Interviewer: The target is single-stranded DNA-binding protein, with this sequence: MNNVQLEGNLARDIEISFSKNGMAVARGTVACNRRIKDGDEWKDTADFVPFTAFGALAEGMDQWSKGQRVWVFGRFSTSKYEKDGETRYSSNVIATAAGTALFPYKKKSEDGIPASQGNGFEDLGTPVDEELPF

The starting minibinder is: GVHIKIEVYDNGEGVYLLLEVILEDDDYYRRYRLLYNSKTGLLNITYIKRPKGSDYAERKFKRIKISKEEAKKILKRMFDYFTDNYDAEIEYQ

This is the structural model for those sequences.
């Protein structure tokens, strides 16, 4: 059994790219908080765990942004590569399932947005501003 | 400044289209991303606006089902808008 479970905050915006085999690839990092004891005090710290997702899961993660609370299930994976004539190893979590926190209400910053428009599209003075403002 | 990334990937069975526009100034980081998959007919439209130094961001996301031709029109319209109105740095992949 090779199973990794992550929960935390997205440490950076999702990076989208494409594999040679024609799949969407999403790359990200989860900041997993924990506490450590330092003398008589407890301190907050975080483990930054990189992950990769493919295909439909990657396309769904396109909506994620830095700071968002997320969970990722996957497997631990290692790969090797060459750099300057040396064999190197990298570790990554290959995501098989993922999601965000579910809450019964929306955050205040999303209030008042017209159903047919994105407020951010109008901020740039773009000429396209209807349900698909381009 | 304004950075535009364009990527077209064709795997013989379908195509992905990606347009990403990043606008960054002293106060804000802003990003549009349009991601289309012709096999599903789905276009993701995302927007982020984040104040510098903050983890908080305004986010918008929409996913619509449209034809490849309509998706190309939308991406071209957006590309033309930003290249016509800004001195954009363009990256092809």
């Amino acid at each position: 059994m090779n199973n990794v479970q992550l929960e935390g905050n997205l440490a950076r915006d999702i990076e989208i790219s494409f594999s040679k085999n024609g799949m969407a690839v999403a790359r990200g990092t989860v900041a997993c908080n924990r506490r450590i004891k330092d003398g008589d005090e407890w301190k907050d710290t975080a483990d930054f765990v990189p992950f990769t997702a493919f295909g439909a899961l990657a396309e769904g993660m396109d909506q994620w942004s830095k700071g968002q609370r997320v969970w990722v299930f996957g497997r631990f994976s290692t790969s090797k590569y060459e750099k300057d004539g040396e064999t190197r190893y990298s570790s990554n979590v290959i995501a098989t399932a993922a999601g965000t926190a579910l809450f019964p209400y929306k955050k205040k910053s999303e209030d008042g947005i017209p159903a047919s428009q994105g407020n951010g599209f109008e901020d740039l003075g773009t000429p396209v501003d209807e349900e698909l403002p381009f | 400044g304004v950075h535009i990334k364009i990527e077209v990937y064709d795997n013989g069975e379908g195509v992905y289209l990606l347009l990403e526009v990043i606008l960054e100034d002293d106060d804000y980081y802003r990003r549009y991303r349009l991601l289309y998959n012709s096999k599903t007919g789905l276009l993701n439209i995302t927007y982020i606006k984040r104040p510098k130094g903050s983890d908080y961001a305004e986010r918008k996301f929409k996913r619509i089902k449209i034809s490849k031709e309509e998706a190309k029109k939308i991406l071209k319209r957006m590309f033309d808008y930003f290249t016509d109105n800004y001195d954009a740095e363009i990256e092809y992949q």

Designer: All structures and binding effects here are predictions, not measurements, and may be mistaken.

Interviewer: The first design is K5R/Y47V/Y56R/E58Q. The binder's Lys5 grazes target Ile16 and its Tyr56 rests on target Ser109, while Tyr47 and Glu58 have no lasting contacts. How does it fare?

Designer: It outperforms the start in silico and becomes the reference. In a shifted pose, Arg5 hydrogen-bonds to the backbone of target Ile16 and Val47 meets target Glu131; Arg56 and Gln58 find no steady partner. Binder Leu18 and Leu35 also settle onto Ile16, which may help, but no single mutation can take the credit.

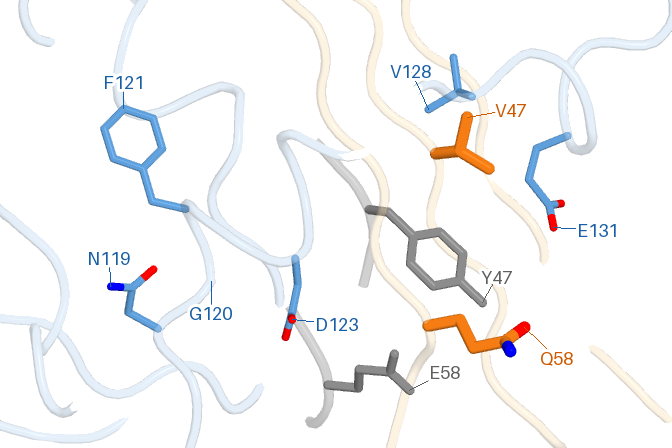
Y47V and E58Q near target Phe121, Val128 and Glu131, with old side chains gray, new ones orange and target residues blue. Here and below, any dashes link polar atoms that lie close in one sampled model; some don't hold up in repeat predictions, and the text doesn't count them.

Interviewer: Next is Y32F/L35Y/K60R/F61I. On the target, Tyr32 touches Pro133, Leu35 touches Ile16, Phe18, Glu59 and Asp62, Lys60 meets Glu131, and Phe61 lies against Gln63 and Leu124.

Designer: The calculation strongly disfavors it, and no reliable binding arrangement emerges. Tyrosine may crowd the space Leu35 fills, though the other mutations could be responsible.

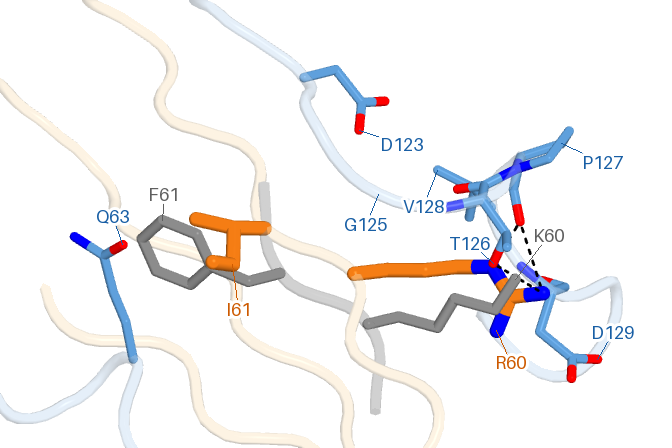
K60R and F61I with target Gln63, Asp123 and Val128.

Interviewer: What about N44Q/K60V/I74R/Y81P? Asn44 hydrogen-bonds to target Asp62 and the Glu59 backbone. Lys60 contacts target Glu131, Ile74 brushes Phe134, and Tyr81 sits on Pro133.

Designer: It underperforms in silico. The pose moves, and Gln44 keeps the hydrogen bonds, but Val60 only skims target Val128, while Arg74 and Pro81 lose hold of the target's tail. Proline may also disturb the binder's helix, although the causes cannot be separated.

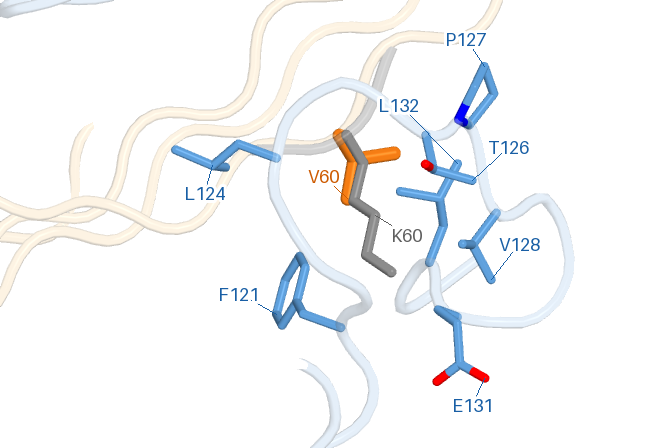
K60V near target Val128, Glu131 and Leu132.

Interviewer: And F61I alone, replacing the ring against target Gln63 and Leu124?

Designer: The modelled interface deteriorates sharply. Ile61 retains only Gln63. As the binder shifts, its Leu18 and Leu35 leave target Ile16, and its Asn44 loses the Glu59 backbone bond. The flat ring perhaps seats the sheet in a way that branched isoleucine cannot.

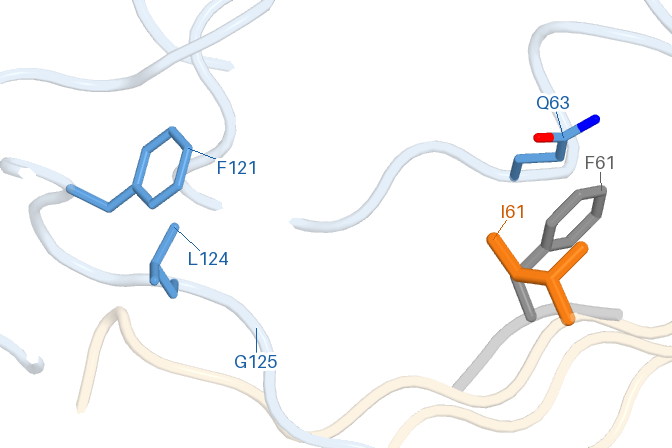
F61I beside target Gln63 and Leu124.

Interviewer: Then comes N44D, at the asparagine bonded to target Asp62 and the Glu59 backbone.

Designer: It is predicted to be very harmful, leaving no trustworthy model of the complex. Asparagine's amide donates hydrogen bonds; aspartate cannot, and its negative charge probably repels those acidic neighbors.

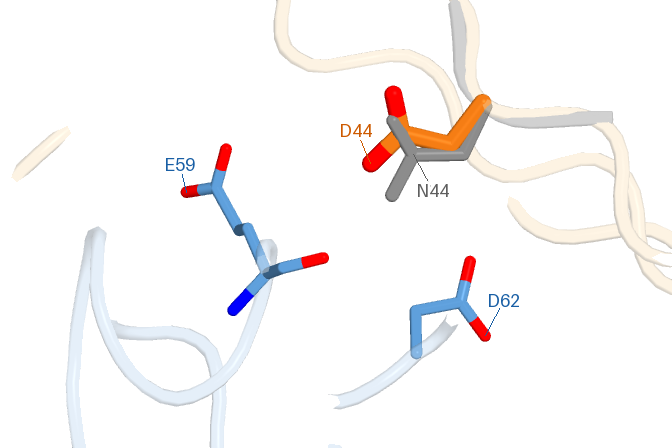
N44D laid onto the reference pose, with target Glu59 and Asp62.

Interviewer: In the binder's helix, Met78 leans on target Phe134. What does M78W do?

Designer: It is predicted to weaken binding. Trp78 keeps Phe134 and reaches target Pro127, but the pose changes. Binder Leu18 and Leu35 lose target Ile16, and binder Tyr9 loses target Asn21. The extra bulk seems to gain tail contacts at the sheet's expense.

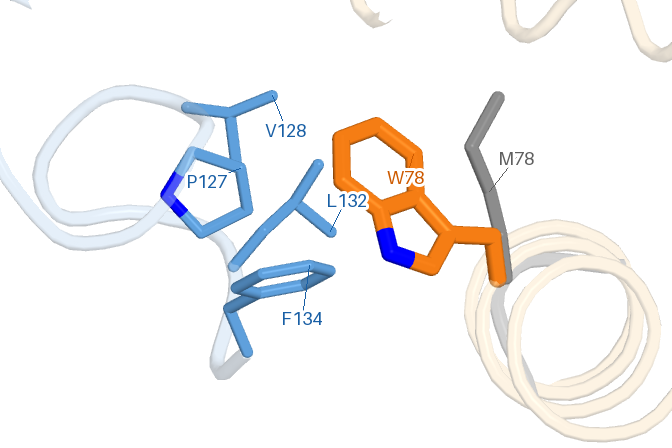
M78W with target Pro127 and Phe134, the old binder laid onto the new pose.

Interviewer: How about L35T, where the leucine nestles among target Ile16, Phe18, Glu59 and Asp62?

Designer: It underperforms badly in silico, with no dependable placement on the target. Threonine is shorter and more polar, so it likely leaves this hydrophobic patch poorly covered.

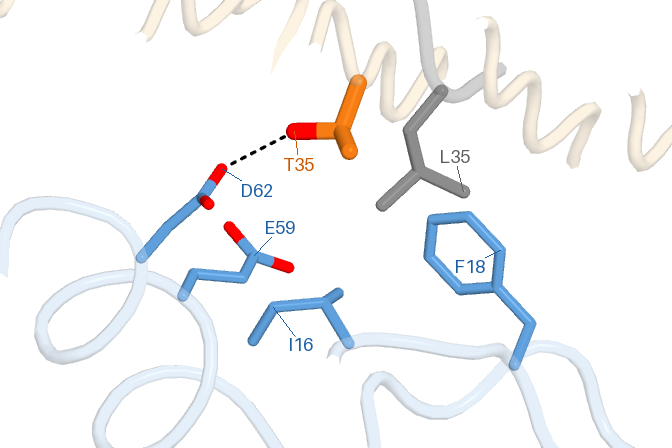
L35T among target Ile16, Phe18, Glu59 and Asp62.

Interviewer: Now R5K/R31Y/R50K/R77L. Arg5 bonds to the target's Ile16 backbone, and Arg31 is just within reach of its Asp13, Ile14 and Asp62. Arg50 forms a salt bridge with target Asp13 and touches Lys66, while Arg77 lies on Phe134.

Designer: This is heavily disfavored by the calculation, which cannot place the binder with confidence. Lysine keeps the charge but lacks arginine's broad hydrogen-bonding group. That might matter, but no mutation is isolated here.

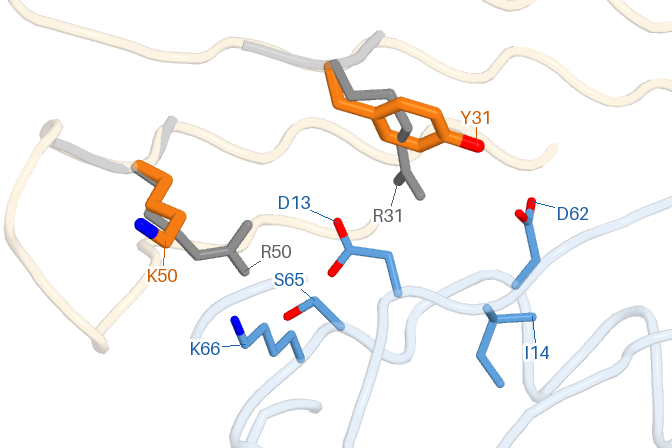
R50K and R31Y laid onto the reference pose, near target Asp13, Asp62 and Lys66.

Interviewer: Binder Arg33 bonds to the target's Ile14 backbone, rests on Ile16 and forms a salt bridge with Asp62. What happens with R33F?

Designer: Predicted binding weakens greatly, and the docking becomes uncertain. Phenylalanine could cover Ile16, but it offers neither a hydrogen-bond donor nor a positive charge, which probably explains the loss.

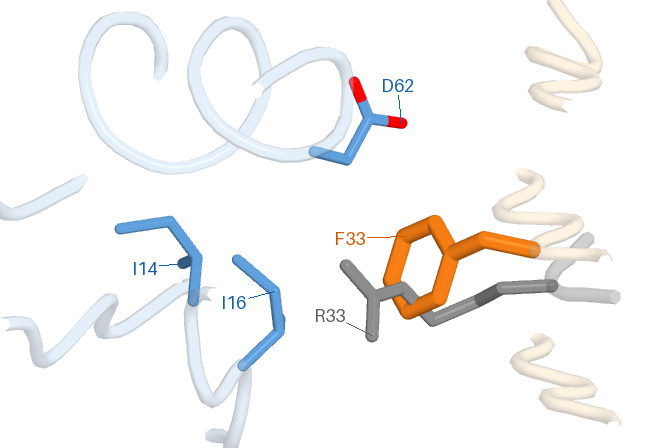
R33F with target Ile14, Ile16 and Asp62.

Interviewer: G14K changes a binder loop glycine that has no stable target contact.

Designer: The modelled interface improves, so this becomes the reference. Lys14 hydrogen-bonds to the backbone of target Gly22, and binder Tyr16 gains a bond to the target's Ala24 backbone. Lysine's reach plausibly secures this edge. Binder Lys60 and Phe61 give up target Glu131 and Leu124, so those contacts appear dispensable.

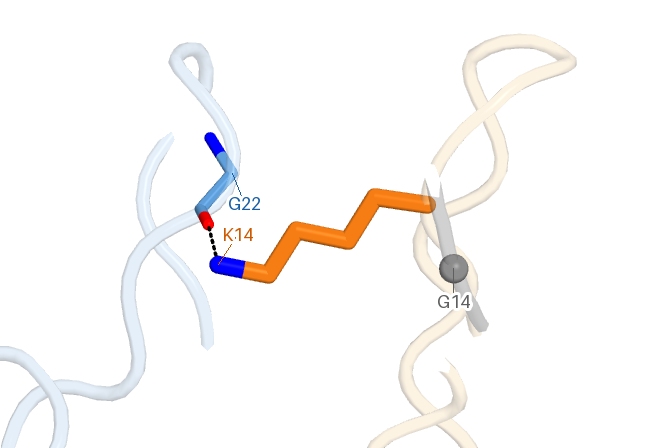
G14K beside target Gly22.

Interviewer: Next, I48T/R50F/R59E/F61Y. Ile48 and Arg59 both touch target Ser65, Arg50 engages target Asp13 and Lys66, and Phe61 rests on Gln63.

Designer: The set is predicted to be severely harmful, with no convincing complex. It removes the salt bridge to Asp13 and adds negative charge facing an already acidic target. Either could contribute, but individual effects are unknown.

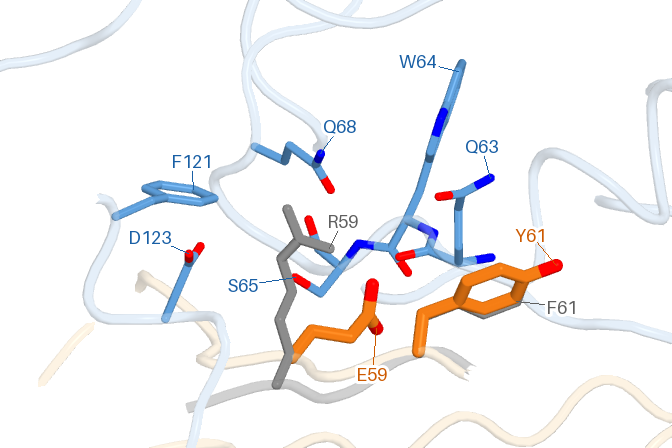
R59E and F61Y laid onto the reference pose, near target Gln63, Ser65 and Gln68.

Interviewer: What if only Arg59, on target Ser65, changes, as R59Y?

Designer: The calculation disfavors it. The binder shifts, and Tyr59 merely brushes the target loop from Asn119 to Asp123. Arginine's flexible, charged side chain may suit the polar surface around Ser65 better.

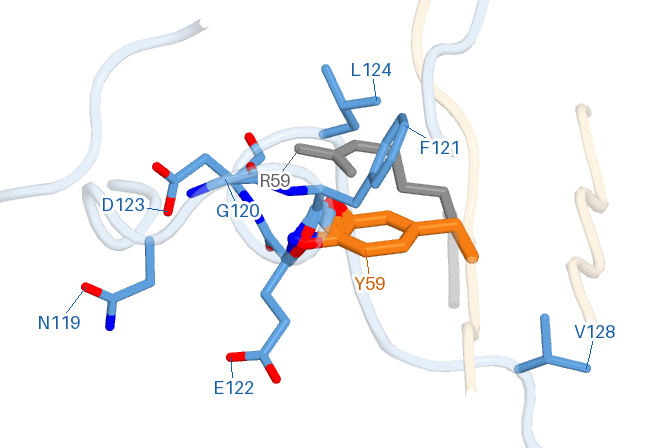
R59Y near the target loop containing Asn119, Phe121 and Asp123.

Interviewer: N44D comes up on the current reference, where Asn44 still bonds to target Asp62 and the Glu59 backbone.

Designer: It underperforms in silico here too, though less drastically. Asp44 loses the hydrogen bonds and hardly meets either residue, and binder Leu35 leaves Asp62. That fits a need for a donor at this acidic spot.

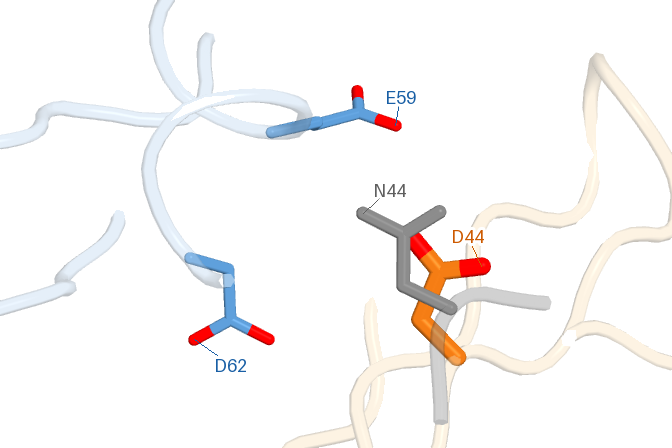
N44D beside target Glu59 and Asp62.

Interviewer: Binder Ile74 now sits against target Phe134. What about I74W?

Designer: It is predicted to strengthen binding and is carried forward as the reference. Trp74 spans target Leu132 and Phe134. In the adjusted pose, binder Phe82 joins Phe134 as binder Arg77 leaves it. The broad ring likely gives the hydrophobic tail more surface to lie on.

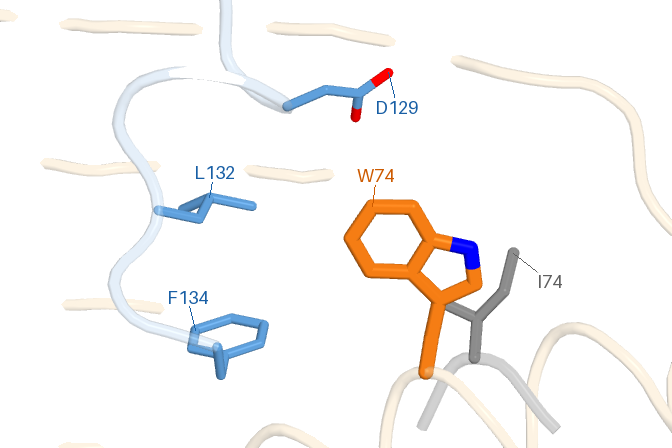
I74W with target Leu132 and Phe134.

Interviewer: And N44W, replacing the amide bonded to target Asp62 and the Glu59 backbone?

Designer: The modelled interface deteriorates. Trp44 rests on target Glu59 and Gly60 without those hydrogen bonds, and binder Arg63 also loses its bond to Glu59. Binder Arg31 and Thr46 gain bonds to Asp62, but apparently cannot make up for a compact, well-placed donor.

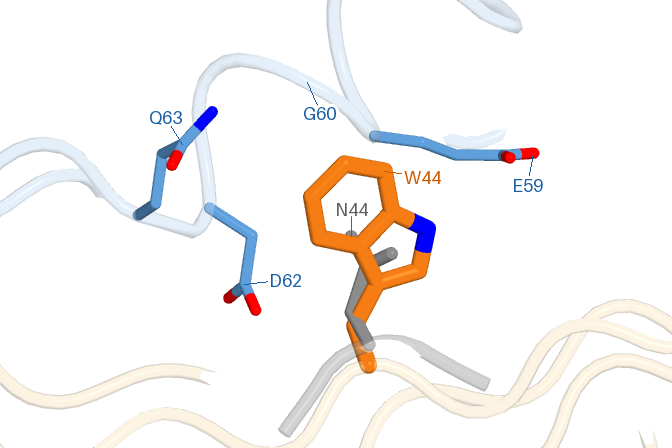
N44W with target Glu59, Gly60 and Asp62.

Interviewer: K14H replaces the lysine bonded to the backbone of target Gly22.

Designer: It is predicted to be harmless, with no clear gain, so the reference keeps lysine. The pose shifts, His14 only grazes Gly22, and binder Arg77 returns to target Phe134. The lysine's hydrogen bond therefore seems nonessential, and may not fully explain the earlier improvement.

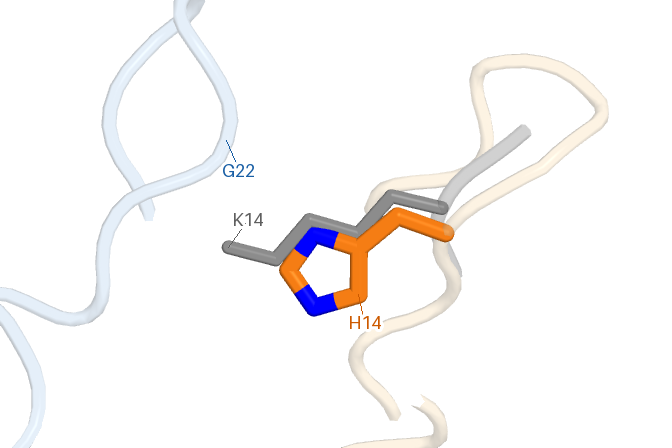
K14H beside target Gly22.

Interviewer: Which design is best overall?

Designer: The one carrying K5R/G14K/Y47V/Y56R/E58Q/I74W, which far outperforms the start in silico and has a confidently modelled interface. Its sequence is: GVHIRIEVYDNGEKVYLLLEVILEDDDYYRRYRLLYNSKTGLLNITVIKRPKGSDRAQRKFKRIKISKEEAKKWLKRMFDYFTDNYDAEIEYQ

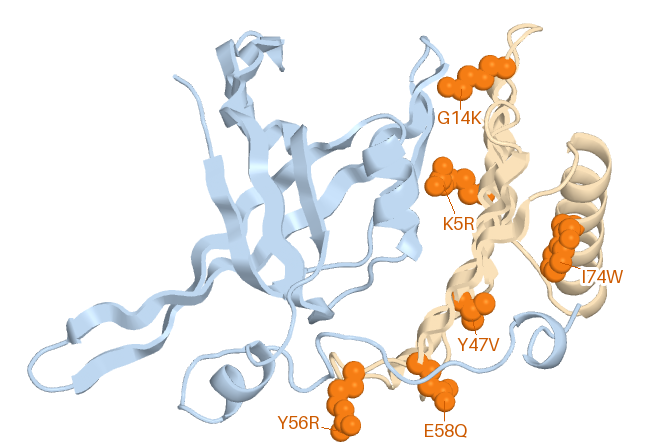
The final complex, with the target pale blue, the binder pale orange and side chains that differ from the start as orange spheres.

Interviewer: What does this target want from a binder?

Designer: The predictions favor a sheet that covers target Ile16 and Phe18 with the binder's Tyr9, Tyr16, Leu18 and Leu35. Around target Glu59 and Asp62, they favor hydrogen-bond donors, particularly binder Arg33 and Asn44. The binder's Phe61 is preferred against target Gln63, its Arg59 near Ser65, and lysine or histidine at position 14 near Gly22. For the target's tail, Leu132 to Phe134, they favor a hydrophobic helix face with Trp74, Met78, Tyr81 and Phe82.

They disfavor an acidic or bulky residue at binder position 44, a small polar one at 35, isoleucine at 61, and aromatic replacements at 33, 59 or 78. Added bulk looks useful only where it leaves the sheet's packing and hydrogen bonds intact.